# Reshaping a Three-Helix Minibinder on a Phosphatase 6 Regulatory Subunit

The starting design is a 93-residue minibinder that lays three helices against its target, a serine/threonine-protein phosphatase 6 regulatory subunit 2-like protein from flowering plants. The target sequence used here may be one domain of the full protein. Every pose and every ranking below is a structure prediction model's output, and no experiment has tested any of it.

Target sequence: MFVVAFFFFFLQVETILDKDSYTLEELLDEDEIIQECKALNNRLINFLREKPQVEQLLRYIVEEADSDAEKKRTIKFPFIACEIFTCEVDIILRTLVDDRELMDLLFSFLEPDRNHSTQLAGYFSKVVICLLMRKTMPFMNYIQVSNLPY

Starting binder sequence: EEEFENNLSDFFDALYRILKRIYDIIKDNEDGDEDDELNKLFIRIYDRFKRVYKKFKDGLEEDAGKDAFQTFLRIIKALSNDEDDEDDEDDED

Backbone model:
């Protein structure tokens, strides 16, 4: 009995991916999303690596939620986004670091006019350190030529 | 190549400005709760970076700067991964 329920639990990401349409938020809300990323689920990774998904993941980290947003938006999704960027899936980091618009979005967190919560600063810093360690040369090139706010 | 040497100085300066800005953001928000473990980790990384950056700025030769940067990368890896239970190498400072 538990073995059958356990298999259905691990298939829930695949069930979402089998739908005619689905959203990033549906995937992020699944308990096994990080495990599936670390297992290099090809269908999941091919969805997450696309620029619109990387952009939305970045916005969860760098933008404050609306004052009436649910805990998923304010707590869960920023955490999951950070974990996705830092769980060693190279192709997702490559989409980010190779796209000037996405890197500018990431570093918009440092703009003086942004609201800077301590929680989001921690997630932002973890992503920046990951890029420094895993994508050193593209990261060096970006920060040397960019007019970063600070 | 030779641009690496010039780029290293520009890189350290740019990296310092970014890390200091993050540090200032964290400190300006005060110590919210005791559950800011990522912020504590970042502060430790920043403090070690400041030592590396000072050695680089005070360095009389290019090799000291390269060695300082490689040491900093090893420190980040150790602090970030909880990999103290990996075979710790005898890495002198």
């Amino acid at each position: 009995m538990f073995v059958v329920a356990f298999f259905f639990f691990f298939l829930q990401v695949e069930t979402i991916l089998d739908k005619d349409s689905y959203t990033l938020e549906e995937l992020l809300d699944e308990d096994e999303i990080i495990q599936e990323c670390k297992a290099l689920n090809n269908r999941l990774i091919n969805f997450l690596r696309e620029k619109p998904q990387v952009e939305q993941l970045l916005r969860y980290i760098v933008e404050e939620a609306d004052s009436d947003a649910e805990k998923k938006r304010t707590i869960k999704f920023p955490f999951i986004a950070c974990e996705i960027f830092t769980c060693e899936v190279d192709i997702i980091l490559r989409t980010l670091v190779d796209d000037r618009e996405l890197m500018d979005l990431l570093f918009s967190f440092l703009e003086p006019d942004r609201n800077h919560s301590t929680q989001l600063a921690g997630y932002f810093s973890k992503v920046v350190i990951c890029l420094l360690m895993r994508k050193t040369m593209p990261f060096m090139n970006y920060i040397q030529v960019s007019n970063l706010p600070y | 190549e030779e641009e690496f040497e010039n780029n290293l100085s520009d890189f350290f300066d740019a990296l310092y400005r970014i890390l200091k800005r993050i540090y200032d953001i964290i400190k300006d928000n005060e110590d919210g709760d005791e559950d800011d473990e990522l912020n504590k980790l970042f502060i430790r990384i920043y403090d070690r970076f400041k030592r590396v950056y000072k050695k680089f700025k005070d360095g009389l030769e290019e090799d000291a700067g390269k060695d300082a940067f490689q040491t900093f990368l090893r420190i980040i890896k150790a602090l970030s991964n909880d990999e103290d239970d990996e075979d710790d190498e005898d890495d002198e400072d």

The binder sits on the later helices of the target and the loops between them. Its helix 1 does much of the work: Leu15 and Ile18 lie against a greasy patch that includes the target's Leu132, Phe107 and Ile143, while Arg21 and Asn29 hydrogen-bond to target backbone. Helix 2 brings Leu38, Asn39, Phe42 and Ile45 to the stretch from Thr118 to Ile129. Helix 3 adds Ile76 and Lys77 beside the target's Met133. Each round below changes one or more binder residues and compares the result with the running best.

## Round 1: leucine 38 to lysine, asparagine 39 to valine, phenylalanine 42 to tyrosine

All three positions are on helix 2. Leu38 rests on the target's Gly122, Tyr123 and Lys126; the Asn39 side chain hydrogen-bonds to the backbone of Thr118 and Gly122; Phe42 covers Ser125.

The triple variant scores far below the starting design, which remains the running best. The model no longer finds a trustworthy placement, so there are no new contacts to read. One plausible factor is charge, since Lys38 would arrive close to the target's own Lys126, but the three substitutions cannot be separated.

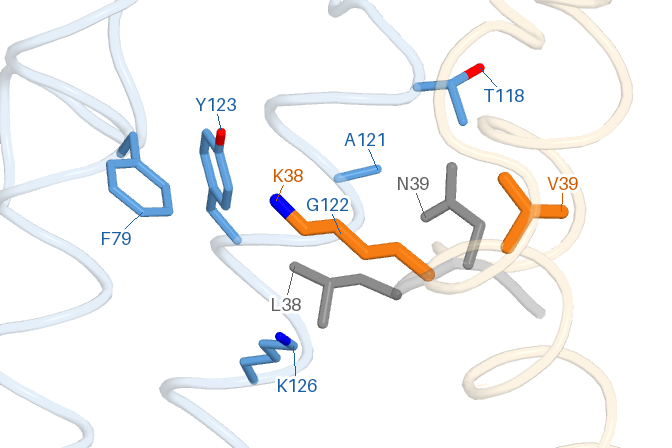
Lysine 38 and valine 39 in orange over the original gray side chains, with the target's Thr118, Gly122, Tyr123 and Lys126 among the residues in blue. Each close-up shows one of several predicted models, with close polar atoms joined by dashes; the text counts only contacts that most of the models share.

## Round 2: leucine 38 to methionine, leucine 73 to glutamine

Leu38 has the same three target neighbors as before. Leu73, on helix 3, only grazes the target's Met133.

By the score, this pair is far inferior, and the starting design stays in place. Again no dependable pose emerges. Methionine is still hydrophobic, whereas glutamine puts a polar group near a greasy methionine, so the second substitution may be the costlier one; the round does not isolate it.

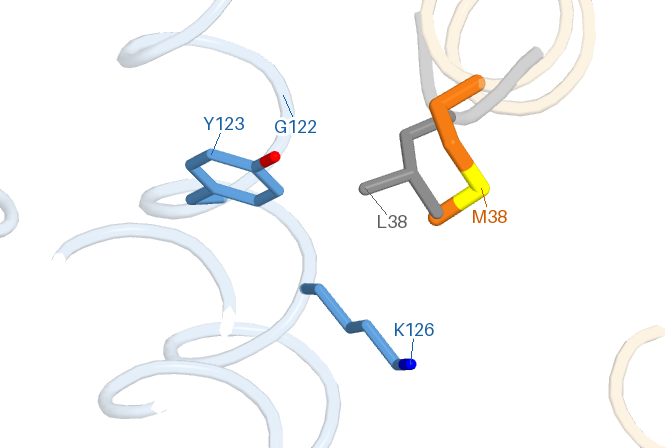
Methionine 38, laid onto the earlier design's pose, beside the target's Gly122, Tyr123 and Lys126.

## Round 3: alanine 14 to tyrosine

Ala14 is a small residue on helix 1, lying directly against the target's Ile143.

The substitution is predicted to be severely damaging, and the running best does not change. The binder loses its well-defined position on the target. Since this is a single change, the effect belongs to position 14, and the likely reason is size: a bulky ring replaces a methyl group where the helix runs close to the target.

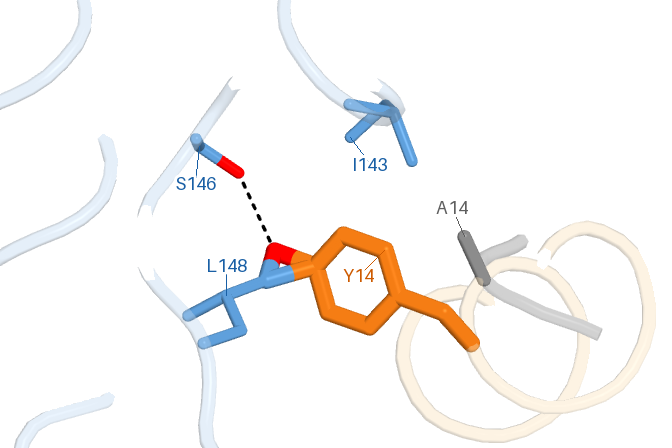
Tyrosine 14 in place of alanine, near the target's Ile143, Ser146 and Leu148.

## Round 4: leucine 15 to alanine

Leu15 is the next residue along helix 1, and it packs against the target's Leu132.

The variant ranks far lower, so leucine is kept. No reliable pose survives the change. Alanine is hydrophobic too, but much smaller, and the probable cost is lost greasy surface against Leu132.

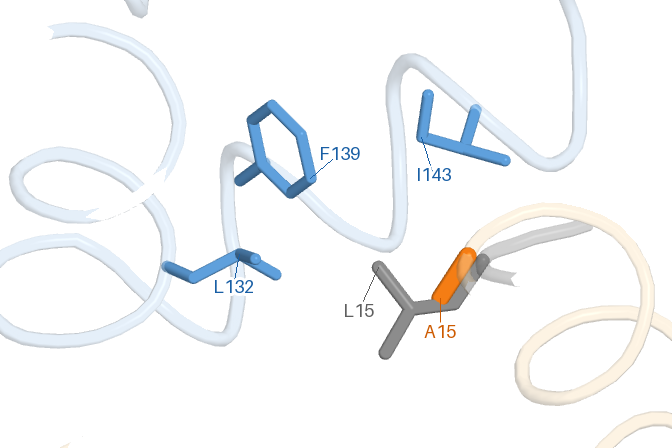
Alanine 15 in place of leucine, facing the target's Leu132, Phe139 and Ile143.

## Round 5: aspartate 10 to histidine

Asp10 sits near the start of helix 1, at the margin of the interface, where it makes slight contact with the target's Gln144.

This one ranks higher, and the histidine variant becomes the running best. His10 itself touches Gln144 as lightly as the aspartate did. Elsewhere, the binder's Phe11 gains contact with the target's Phe139, while Arg17 loses its packing on Tyr150. These small shifts do not really explain the gain; removing a negative charge may contribute.

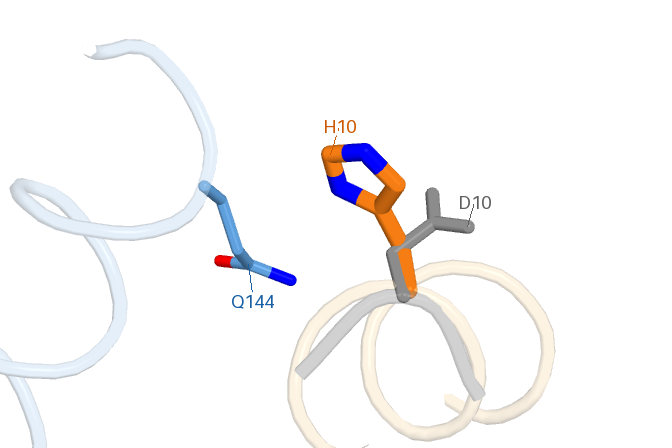
Histidine 10 replacing aspartate, close to the target's Gln144.

## Round 6: leucine 73 to alanine

In the running best, Leu73 on helix 3 packs against the target's Met133.

The predicted effect is strongly negative, and Leu73 stays. The modelled complex loses its defined arrangement. With only one residue altered, the simplest inference is that alanine is too short to fill the space leucine occupies beside Met133.

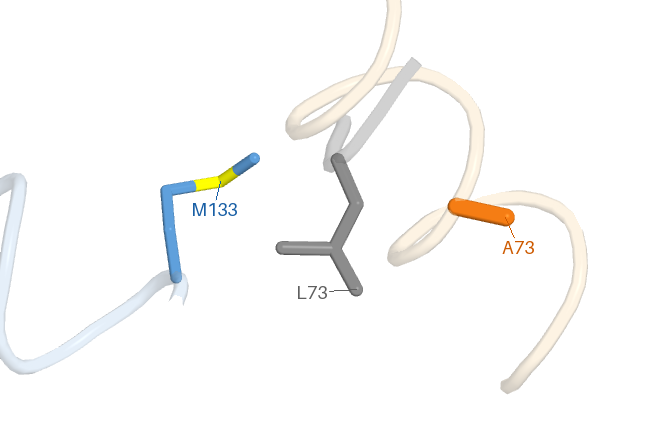
Alanine 73, laid onto the earlier design's pose, with the target's Met133.

## Round 7: asparagine 29 to threonine, asparagine 39 to lysine, phenylalanine 69 to tryptophan

Asn29, late in helix 1, uses its side chain to hydrogen-bond to the backbone of the target's His116, and its own backbone bonds to Thr118. Asn39 keeps its side-chain hydrogen bonds to the backbone of Thr118 and Gly122. Phe69, on helix 3, packs on the target's Leu132 and Thr136.

Together the three substitutions score far below the running best, which is retained. The model cannot place this variant with confidence. Both asparagines that bond to target backbone are replaced at once, which may matter, but the larger ring at position 69 could be equally at fault.

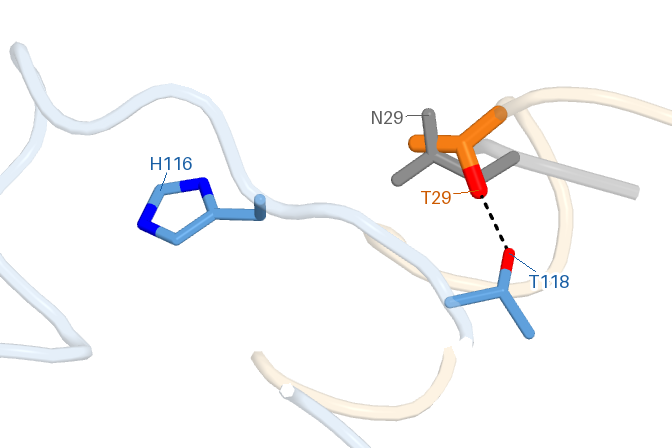
Threonine 29 in place of asparagine, by the target's His116 and Thr118.

## Round 8: leucine 8 to tyrosine, leucine 15 to isoleucine, isoleucine 76 to glutamate

Leu8 brushes the target's Met140 and Gln144, Leu15 packs on Leu132, and Ile76 of helix 3 packs on Met133.

The trio is far inferior by the score and is not carried forward. This time there is a pose to inspect. Tyr8 has no lasting contact, while Ile15 still packs on Leu132. Glu76 forms a salt bridge with the target's Arg134 but also lies near the target's Glu88, a like charge. Asn7 loses its backbone hydrogen bond to Gln144, and Phe11 lets go of Ile143 and Gln144. A charge set among hydrophobic neighbors is a reasonable suspect, though not an isolated one.

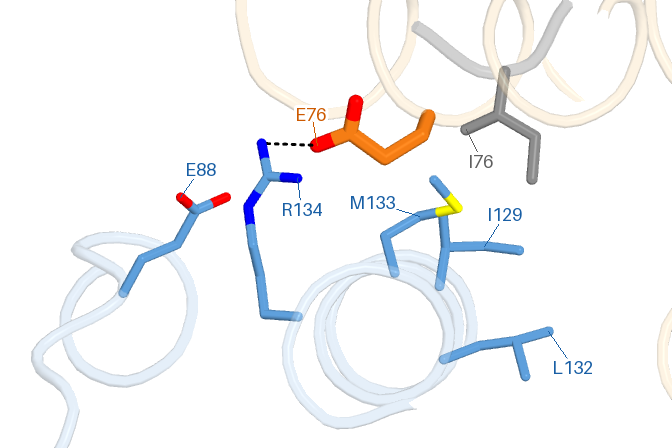
Glutamate 76 replacing isoleucine, among the target's Glu88, Ile129, Met133 and Arg134.

## Round 9: isoleucine 18 to valine, leucine 38 to asparagine

Ile18, in the middle of helix 1, packs on the target's Phe107, Ile143 and Leu148. Leu38 still covers Gly122, Tyr123 and Lys126.

The pair is predicted to be advantageous and becomes the running best. Val18 keeps Phe107 and Ile143 but gives up Leu148; Asn38 keeps only Gly122. In exchange, Leu15 reaches Ile143, Ile22 reaches Val128 and Ile25 reaches Leu110, although Phe11 loses Phe139 and Ile143. Trimming two side chains may let the rest of helix 1 settle more closely, but which substitution matters more is unknown.

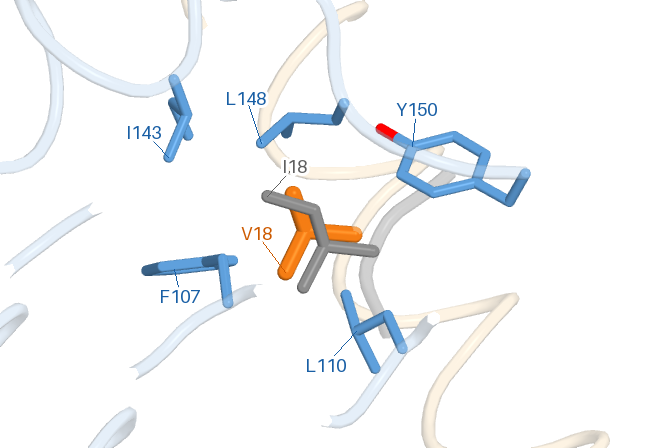
Valine 18 in place of isoleucine, near the target's Phe107, Ile143 and Leu148.

## Round 10: phenylalanine 11 to serine, asparagine 39 to leucine

Phe11 on helix 1 now packs on the target's Met137, Met140 and Gln144. Asn39 still bonds to the backbone of Thr118 and Gly122.

The pair is predicted to be tolerated, scoring about level with the running best, which stays as it was. Ser11 swaps greasy packing for a hydrogen bond to Gln144, and Leu39 packs on the same two residues that asparagine bonded to. Ile22 loses Val128. One kind of contact seems to stand in for another at both sites.

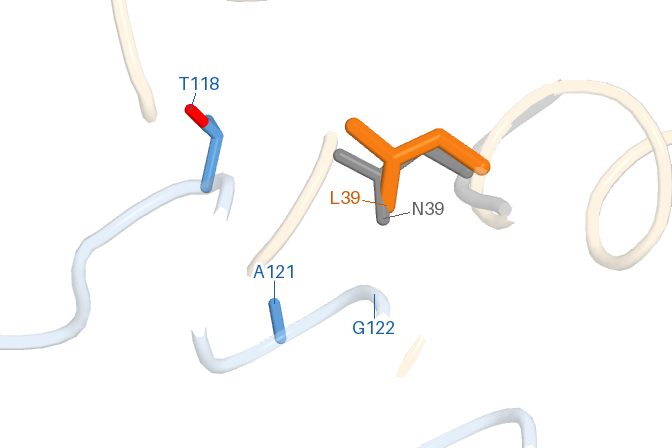
Leucine 39 replacing asparagine, beside the target's Thr118, Ala121 and Gly122.

## Round 11: arginine 17 to lysine, isoleucine 26 to aspartate, asparagine 29 to lysine

All three lie on helix 1. Arg17 makes light contact with the target's Tyr150, and Ile26 does the same with Ala121. Asn29 hydrogen-bonds to the backbone of His116 and packs on Thr118.

This combination ranks far lower, leaving the running best untouched. No settled pose is predicted. Swapping arginine for lysine preserves the positive charge, so the new charges at 26 and 29 look like the likelier trouble, without proof of which.

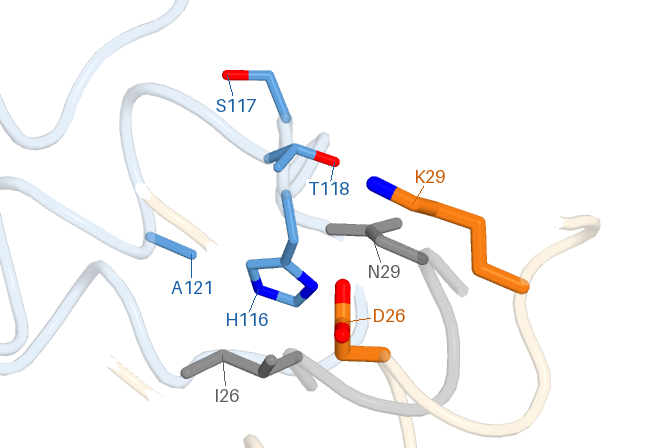
Lysine 29 and aspartate 26, laid onto the earlier design's pose, near the target's His116, Thr118 and Ala121.

## Round 12: asparagine 29 to leucine

Asn29 is changed alone here, starting from the same contacts with His116 and Thr118.

The outcome is neutral: the variant scores neither clearly above nor clearly below, and asparagine is kept for now. Leu29 packs on the target's His116 and Ser117, and the binder's Glu34 picks up contact with Thr118. Hydrophobic packing apparently makes up for the lost hydrogen bond.

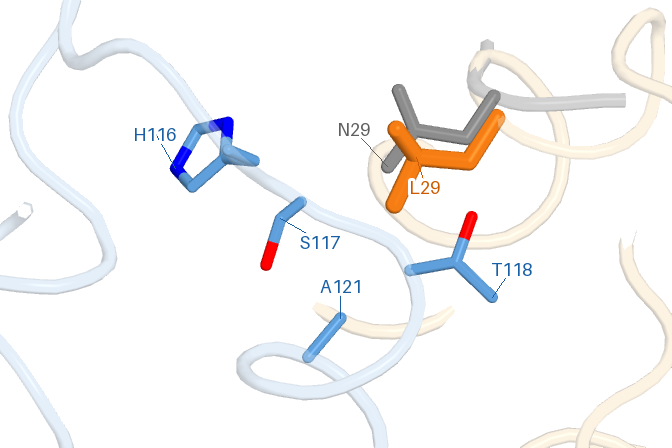
Leucine 29 in place of asparagine, against the target's His116 and Ser117.

## Round 13: phenylalanine 11 to serine, asparagine 29 to leucine, serine 80 to valine

Phe11 packs on Met137, Met140 and Gln144, and Asn29 has its usual bond to His116. Ser80, near the end of helix 3, has no lasting contact with the target.

The triple variant is superior by the score and becomes the running best. Ser11 hydrogen-bonds to Gln144, Leu29 packs on His116 and Ser117, and Val80 lightly meets Ile129 and Met133. Helix 3 also gains: Phe69 touches Met140, while Leu73 and Ile76 reach Leu132. Leucine 29 alone was neutral, so the gain may come from valine's added greasy surface or from the combination.

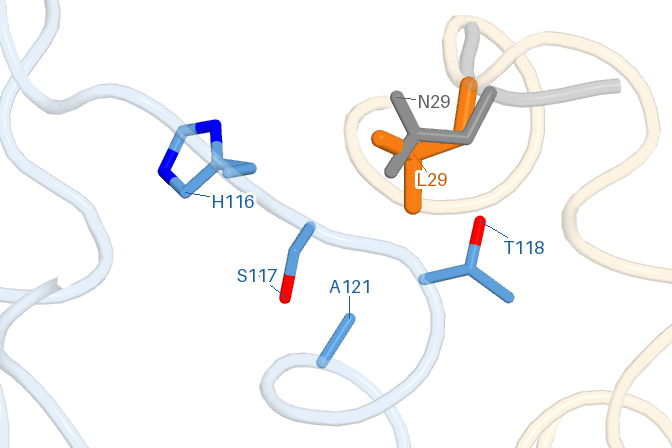
Leucine 29 as it appears in the triple variant, with the target's His116, Ser117 and Thr118.

## Round 14: isoleucine 45 to valine

Ile45 lies on helix 2 and packs on the target's Ile129.

The predicted effect is positive, and the variant is the new running best. Val45 holds the same contact with Ile129. On helix 3, Phe72 gains Leu132 while Phe69 loses Met140. Valine is slightly smaller and just as greasy, so a better fit is plausible, though the contacts give only weak support.

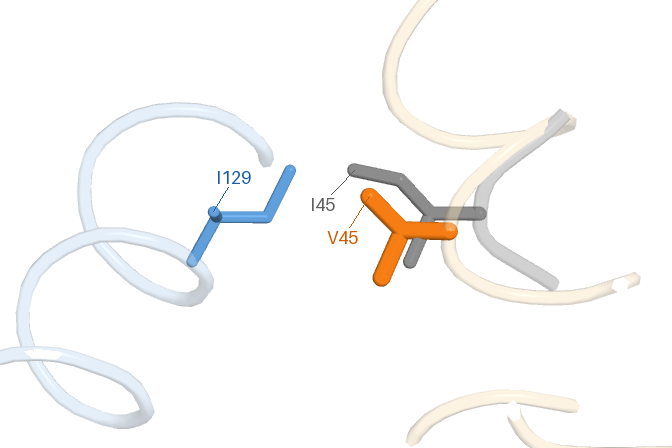
Valine 45 replacing isoleucine, facing the target's Ile129.

## Round 15: aspartate 33 to glycine, aspartate 36 to asparagine

Both residues belong to the loop joining helices 1 and 2. Asp33 has no steady contact with the target, and Asp36 packs on Thr118.

The score hardly moves, so the pair is tolerated but not adopted. Gly33 still makes no lasting contact and Asn36 still packs on Thr118, while Ile22 gains Leu110 and Glu34 gains Thr118. Losing two negative charges appears to matter little here.

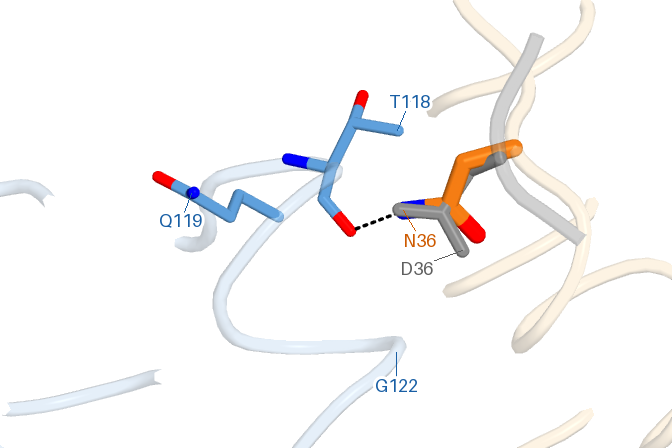
Asparagine 36 in place of aspartate, near the target's Thr118, Gln119 and Gly122.

## The best design overall

The best design is the one from round 14. It carries histidine 10, serine 11, valine 18, leucine 29, asparagine 38, valine 45 and valine 80, and it ranks far above the starting design, with a confidently predicted interface.

Final binder sequence: EEEFENNLSHSFDALYRVLKRIYDIIKDLEDGDEDDENNKLFIRVYDRFKRVYKKFKDGLEEDAGKDAFQTFLRIIKALVNDEDDEDDEDDED

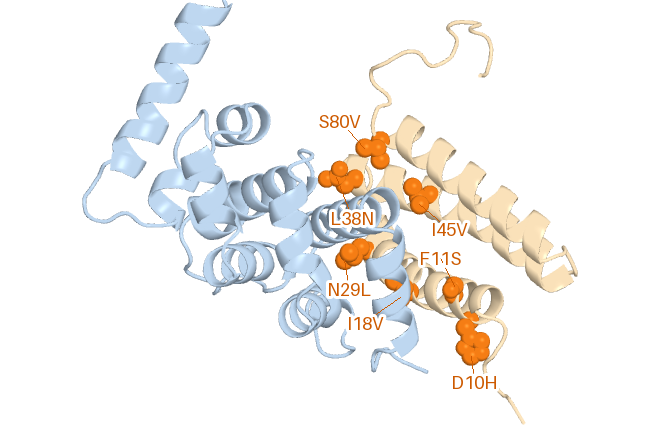
The whole final complex, with the target in pale blue, the binder in pale orange and the side chains that differ from the start as orange spheres.

## What this target wants from a binder

The predictions favor a greasy core with polar contacts around it. On helix 1, position 15 needs a sizeable hydrophobic side chain against the target's Leu132, since alanine alone is ruinous there. Position 14 should stay small, and position 18 suits valine against Phe107 and Ile143. On helix 3, leucine 73 should keep its bulk. Valine works at position 45 beside Ile129, and isoleucine 76 and valine 80 fit the hydrophobic surroundings of Met133.

The rim is more flexible. Position 11 accepts phenylalanine or serine, and position 29 accepts asparagine or leucine. Position 39 does well with asparagine, whose side chain bonds to target backbone; leucine there was tolerated alongside serine 11. Asparagine 38 arrived in an improving pair, so its own share is uncertain.

The clearest things to avoid are a bulky ring at 14 and alanine at 15 or 73. Charged residues at 26, 29, 38, 39 and 76 appeared only in variants that fell far behind, always with other changes, so caution about them is sensible but not settled.